# Edits to a minibinder against a Eubacteriales RNase H type-1 domain-containing protein

The target was an RNase H type-1 domain-containing protein from Eubacteriales.

Target sequence: MRVDIYITSQFTGRVTRGHGVYGIVLVTEINGKKYAKAHMAGWNDISYQKLSARAVVDAIQCMNTSAQVVIHLDNAYAEHMAKKGSADGNAYSELWSTFYKKSKEMEQVKVERCSKHEYTEYLHQRMRERQYTVTCVPIHLHN

Starting binder sequence: MEVLSIRKRNKGGLDEVILVARDDESGRIYEFILAYRRKDGKVYVRLLYAVDMKTGNTLSDELAEKFEDEAERYAKEFLRRN

All structures and outcomes below came from computational prediction, and none was measured in an experiment.

## Round 1: Tyr49 to Phe and Glu68 to Ala

Changing binder Tyr49 to Phe and Glu68 to Ala was predicted to be neutral, and the starting design was retained. On strand 4, Phe49 lay against target Ala76, Tyr77 and His80 as tyrosine had, suggesting that the hydroxyl was dispensable. On helix 1, Ala68 gave up the glutamate's salt bridge to target Arg14 and its hydrogen bond to the Val15 backbone, with no evident net cost.

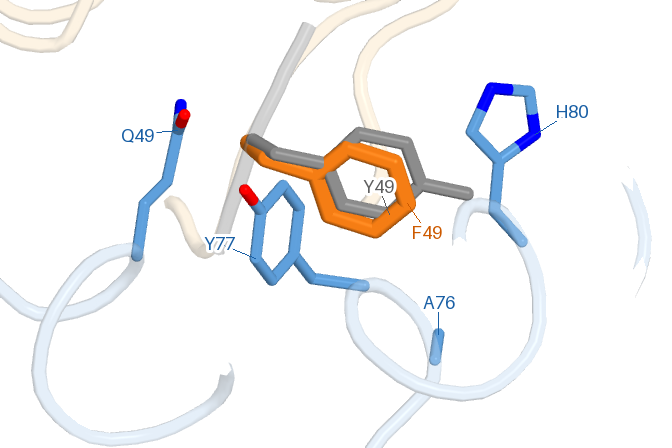
Binder Tyr49 to Phe beside target Gln49, Ala76, Tyr77 and His80, with the old side chain gray, the new one orange and target residues blue. Here and below, any dashes link polar atoms that lie close in one sampled model; the text counts only contacts that most of the models share.

## Round 2: Ile33 to Leu and Asp61 to Tyr

Binder Ile33 to Leu with Asp61 to Tyr was predicted to be strongly deleterious and was discarded. Leu33, on strand 3, made fuller contact with target Ala76. On helix 1, Asp61 had hydrogen-bonded to target Ser47 and Tyr92, whereas Tyr61 lay across Val15, Thr16, Ser47 and Gln49 and bonded to the Gln49 backbone. Binder Glu65 also lost its polar links to target Arg14 and Thr16, so the bulky ring may have disturbed the helix's fit.

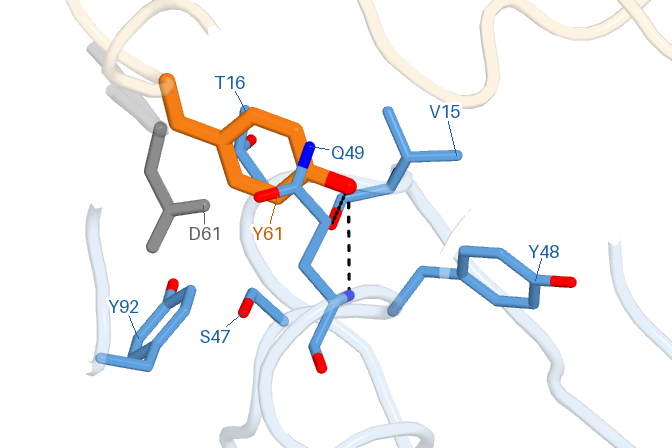
Binder Asp61 to Tyr, with target Val15, Thr16, Ser47, Tyr48, Gln49 and Tyr92.

## Round 3: Leu48 to Gly and Asn57 to Tyr

The combination of binder Leu48 to Gly and Asn57 to Tyr was predicted to be beneficial and became the best design so far. Gly48, on strand 4, only grazed target Tyr48, against which leucine had rested. Loop residue Tyr57 kept the asparagine's contact with target Gly89 and Asn90 but lost its hydrogen bond to Asn90, while the backbone of binder Gly56 gained one to target Lys84. A broad ring may suit this target loop, although neither edit was tested alone.

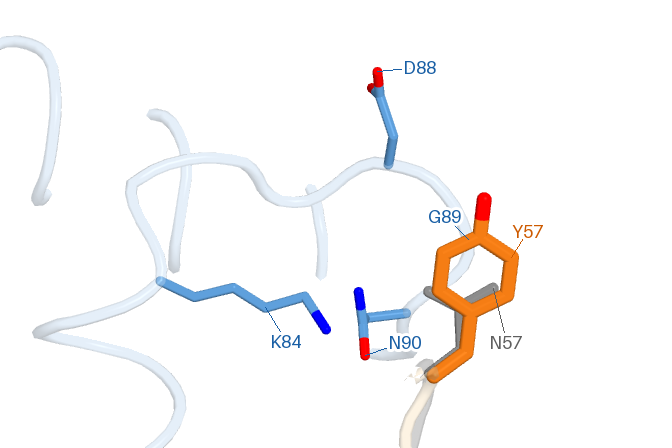
Binder Asn57 to Tyr, with target Lys84, Asp88, Gly89 and Asn90.

## Round 4: Glu65 to Leu and Glu68 to Arg

Binder Glu65 to Leu and Glu68 to Arg were together predicted to be strongly deleterious, and both were dropped. Each glutamate on helix 1 had formed a salt bridge with target Arg14. The variant could not be placed reliably on the target, so its contacts were unknown, but replacing these acids with a hydrophobic and a positive residue plausibly made the helix a poor partner for arginine.

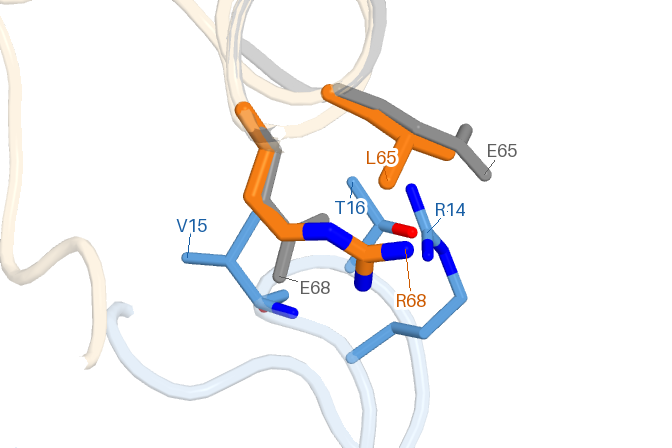
Binder Glu65 to Leu and Glu68 to Arg, overlaid on the earlier design's pose, with target Arg14, Val15 and Thr16.

## Round 5: Glu62 to Val and Glu68 to Asp

A strongly deleterious effect was predicted for binder Glu62 to Val with Glu68 to Asp, and neither was kept. Position 62, on helix 1, only brushed target Thr16 before and after. The shorter Asp68 retained the charge but lost the bonds to target Arg14 and Val15. Because Ala68 had lost them too in a neutral round, the contacts did not fully explain the result. Valine and aspartate are both poor helix formers, which may have contributed.

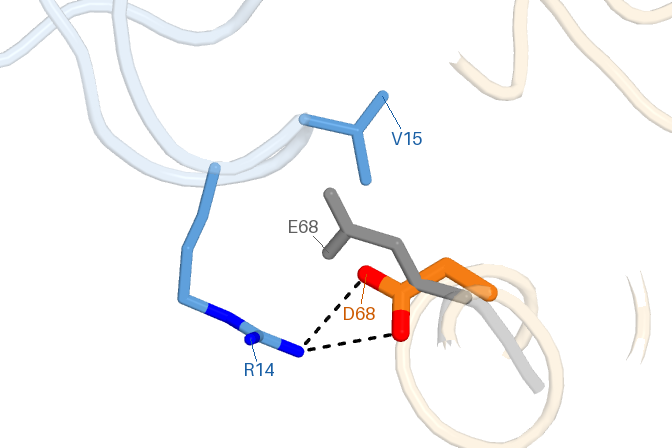
Binder Glu68 to Asp, with target Arg14 and Val15.

## Round 6: Tyr49 to Phe and Glu62 to Pro

Binder Tyr49 to Phe, this time with Glu62 to Pro, was predicted to be beneficial, and both edits were carried forward. Phe49 added target Gln49 to its contacts with Ala76, Tyr77 and His80, while Pro62 made no stable contact. Binder Arg46 gained a hydrogen bond to the target Gly13 backbone, but binder Asp61 and Glu65 lost their links to target Ser47 and Arg14, respectively. Proline may have reshaped the early part of helix 1, although its contribution was not isolated.

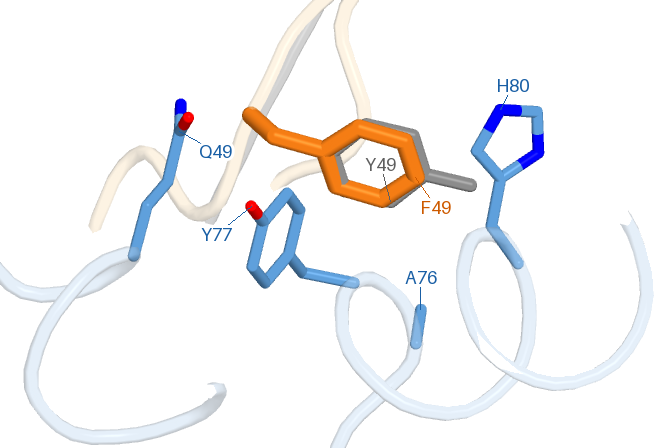
Binder Tyr49 to Phe, with target Gln49, Ala76, Tyr77 and His80.

## Round 7: Phe49 to Ser

On its own, binder Phe49 to Ser was predicted to be strongly deleterious, so Phe49 stayed. Serine touched only target Tyr77, abandoning Gln49, Ala76 and His80. New packing by binder Ile33 and Thr58 did not compensate. A small polar side chain probably left too much of this helical target surface uncovered.

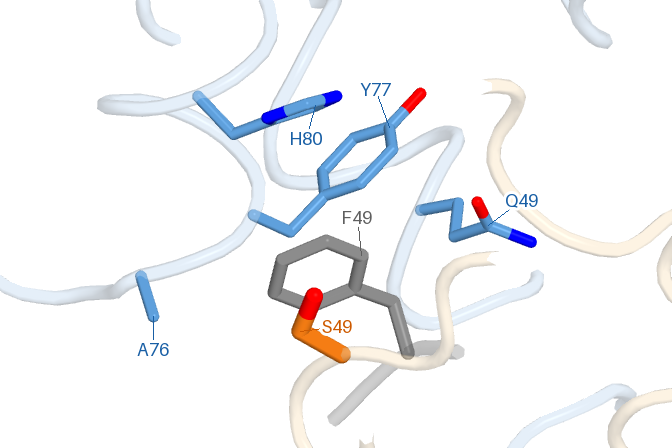
Binder Phe49 to Ser, with target Gln49, Ala76, Tyr77 and His80.

## Round 8: Ala64 to Leu

The single edit of binder Ala64 to Leu was predicted to be beneficial and joined the best design so far. Alanine, on helix 1, had scarcely reached target Val15, whereas leucine packed against target Gln49, which binder Phe49 ceased to contact. Binder Arg46 also came to rest on target Tyr48. The longer, helix-favoring side chain probably filled unused space at the interface.

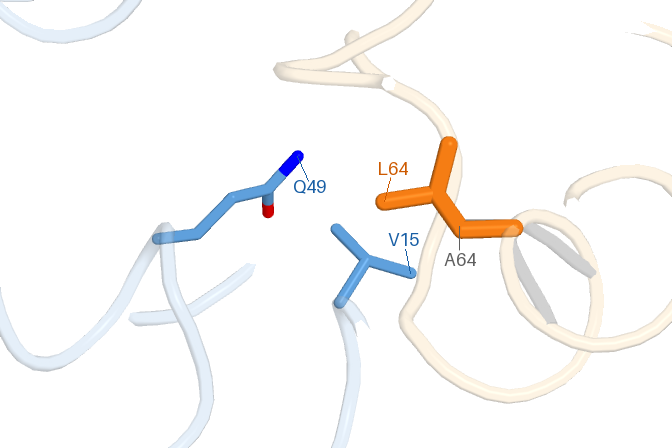
Binder Ala64 to Leu, with target Val15 and Gln49.

## Round 9: Phe49 to Leu

Replacing binder Phe49 with Leu was predicted to be neutral, and the edit was not adopted. Leucine covered the same target residues, Ala76, Tyr77 and His80. Taken with the serine result, this suggested that the position needed hydrophobic bulk but not necessarily an aromatic ring.

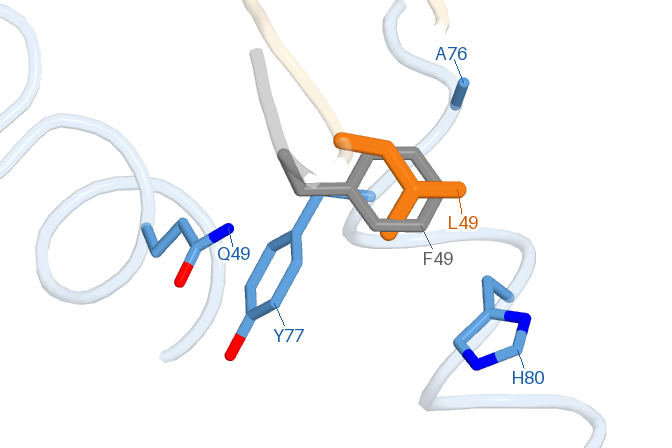
Binder Phe49 to Leu, with target Gln49, Ala76, Tyr77 and His80.

## Round 10: Asp61 to Ala and Leu64 to Ile

For binder Asp61 to Ala with Leu64 to Ile, the predicted effect was deleterious, and the pair was set aside. Ala61 lost the hydrogen bond to target Tyr92 and only skimmed Thr16 and His142. The β-branched Ile64 contacted target Val15 and Thr16 instead of Gln49. Either the missing polar bond or the shifted packing could have been responsible.

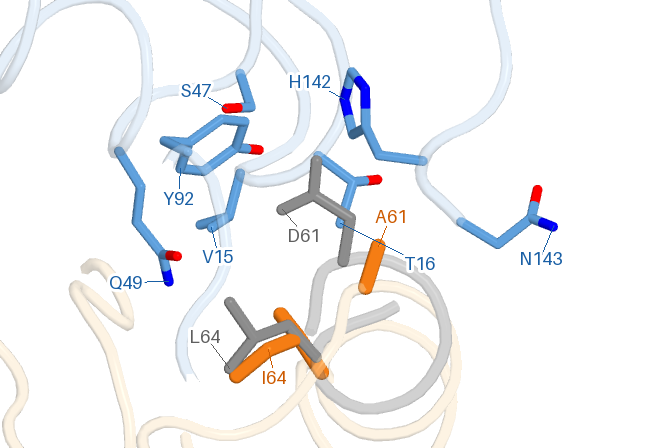
Binder Asp61 to Ala and Leu64 to Ile, with target Val15, Thr16, Ser47, Gln49, Tyr92, His142 and Asn143.

## Round 11: Gly12 to Leu and Leu14 to Ile

Binder Gly12 to Leu plus Leu14 to Ile was predicted to be deleterious and was not retained. On strand 2, Ile14 preserved the contacts with target Asp74, Arg113 and Ser115. Leu12 rested on target Arg113 but lost the backbone hydrogen bonds that glycine had made to Ser115. The loop may have needed glycine's conformational freedom to form them.

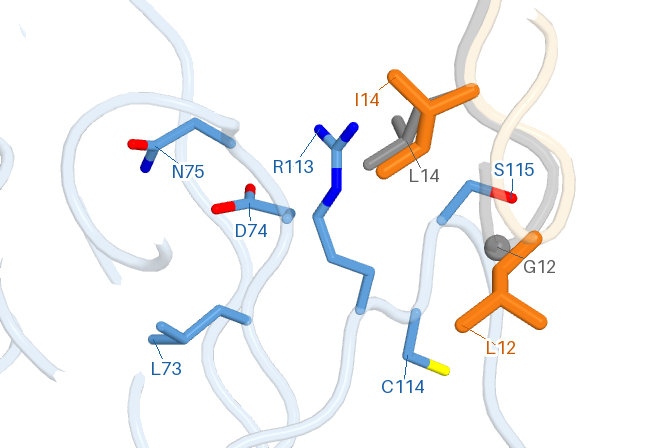
Binder Gly12 to Leu and Leu14 to Ile, with target Leu73, Asp74, Asn75, Arg113, Cys114 and Ser115.

## Round 12: Arg9 to Gln and Gly48 to Asp

A neutral outcome was predicted for binder Arg9 to Gln with Gly48 to Asp, leaving the best design so far unchanged. Gln9 removed a positive charge from strand 1 near target Arg113. Unlike glycine, Asp48 hydrogen-bonded to target Tyr48, Gln49 and the backbone of Ala76 and Tyr77. These apparent gains may have been offset by the cost of burying a carboxylate, or by binder Arg46 losing its bond to the target Phe11 backbone.

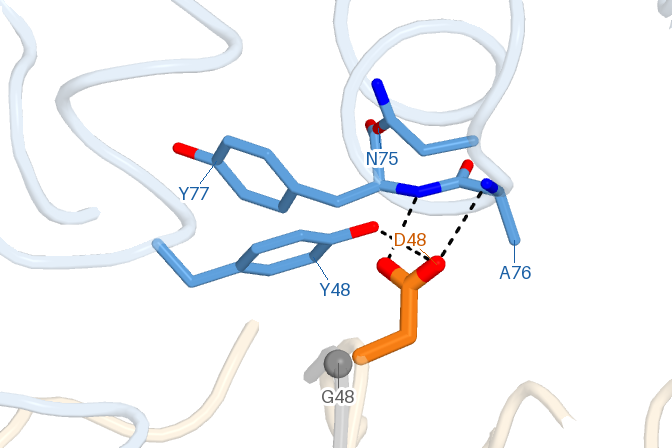
Binder Gly48 to Asp, with target Tyr48, Asn75, Ala76 and Tyr77.

## Round 13: Leu47 to Ala and Glu68 to Arg

Changing binder Leu47 to Ala and Glu68 to Arg was predicted to be strongly deleterious, and neither edit was carried forward. Arg68 placed a positive charge beside target Arg14, where glutamate had formed a salt bridge. On strand 4, Leu47 had made only slight contact with target Val15. Ala47 met target Tyr48, while binder Arg46 lost contact with both that residue and Phe11. Repulsion was a plausible cause, as in round 4, but the disturbed strand could also have mattered.

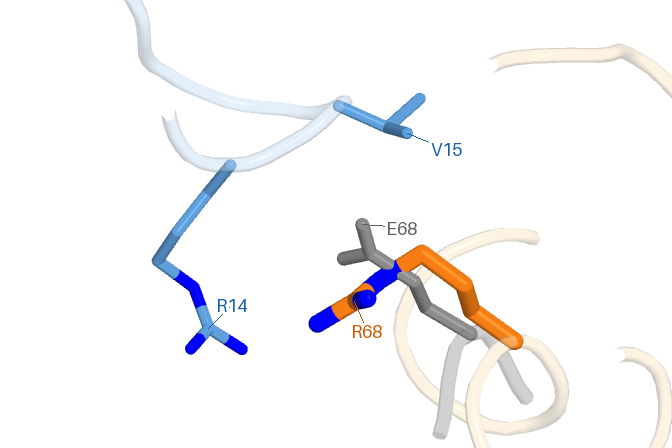
Binder Glu68 to Arg, with target Arg14 and Val15.

## Round 14: Lys11 to Asn and Asp61 to Ser

Together, binder Lys11 to Asn and Asp61 to Ser were predicted to be strongly deleterious and were discarded. Lys11, on strand 1, had formed a salt bridge with target Glu79 and lain against Arg113, and Asp61 had bonded to target Tyr92. No reliable arrangement emerged for the variant. The shorter, uncharged replacements may have weakened both anchor points at once.

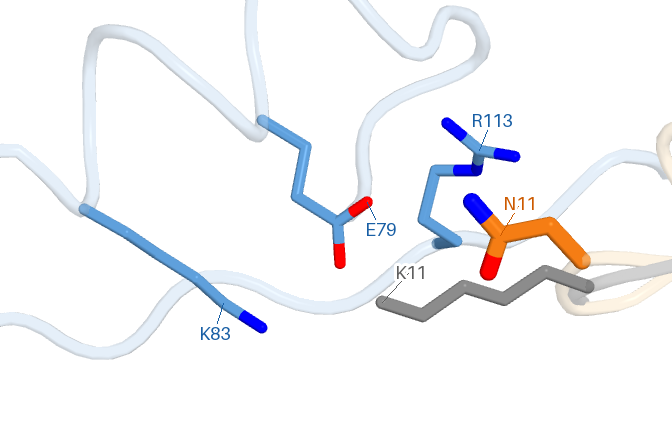
Binder Lys11 to Asn, overlaid on the earlier design's pose, with target Glu79, Lys83 and Arg113.

## Round 15: Leu14 to Asn

Binder Leu14 to Asn was predicted to be neutral, and leucine remained. Asparagine kept the contacts with target Arg113 and Ser115 and lost that with Asp74. These polar surroundings apparently did not require a hydrophobic partner.

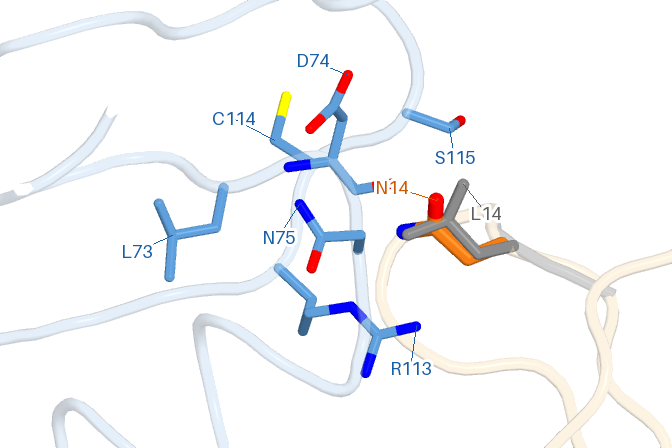
Binder Leu14 to Asn, with target Leu73, Asp74, Asn75, Arg113, Cys114 and Ser115.

## Round 16: Gly48 to Tyr and Tyr57 to Leu

The prediction for binder Gly48 to Tyr with Tyr57 to Leu was deleterious, so both were dropped. Binder Tyr48 packed against target Tyr48, which binder Arg46 no longer touched. Leu57 kept contact with target Gly89 but not Asn90. Crowding at position 48 or reduced coverage at position 57 would each be consistent with round 3.

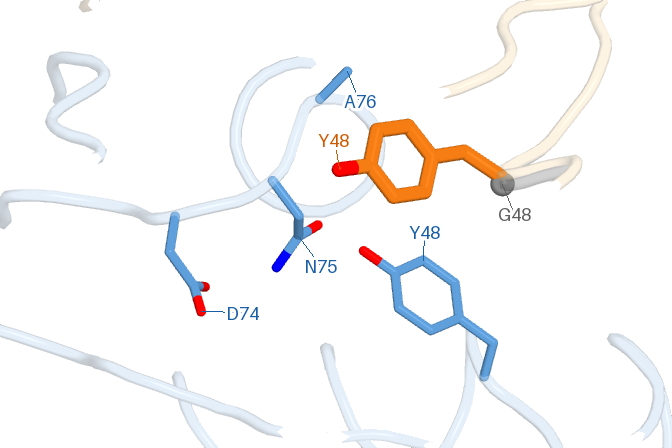
Binder Gly48 to Tyr, with target Tyr48, Asp74, Asn75 and Ala76.

## Final design

The best design overall came from round 8 and was predicted to be a large improvement on the start, with a confidently modelled interface. It carried Leu48 to Gly, Tyr49 to Phe, Asn57 to Tyr, Glu62 to Pro and Ala64 to Leu.

Final binder sequence: MEVLSIRKRNKGGLDEVILVARDDESGRIYEFILAYRRKDGKVYVRLGFAVDMKTGYTLSDPLLEKFEDEAERYAKEFLRRN

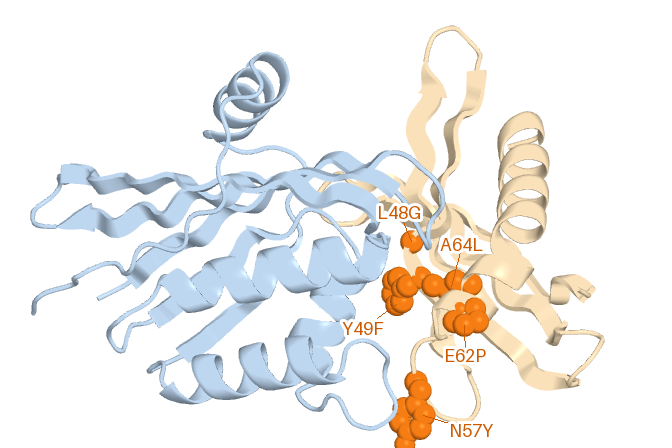
The final complex, with the target pale blue, the binder pale orange and side chains that differ from the start as orange spheres.

## What the target wants from a binder

The clearest predictions, from single edits, favored a sizeable hydrophobic side chain such as Phe or Leu at binder position 49, covering target Ala76, Tyr77 and His80, and Leu at position 64, against target Gln49. Binder position 14 tolerated either Leu or Asn.

Paired edits suggested, less firmly, a small residue at binder position 48, Tyr at 57 against target Gly89 and Asn90, and Pro at 62. They also favored keeping binder Lys11 for target Glu79, Gly12 for backbone bonding to target Ser115, and Asp61 for target Tyr92. Binder Arg46 contacted target Phe11, Gly13 and Tyr48 but was never varied.

Binder Glu68 and Asp69 paired with target Arg14, although Ala68 was tolerated in one neutral pair. The predictions argued against a positive charge facing that arginine, a small polar residue at binder position 49, and bulk at positions 12, 48 or 61. Additional hydrogen bonds did not by themselves ensure a better predicted design.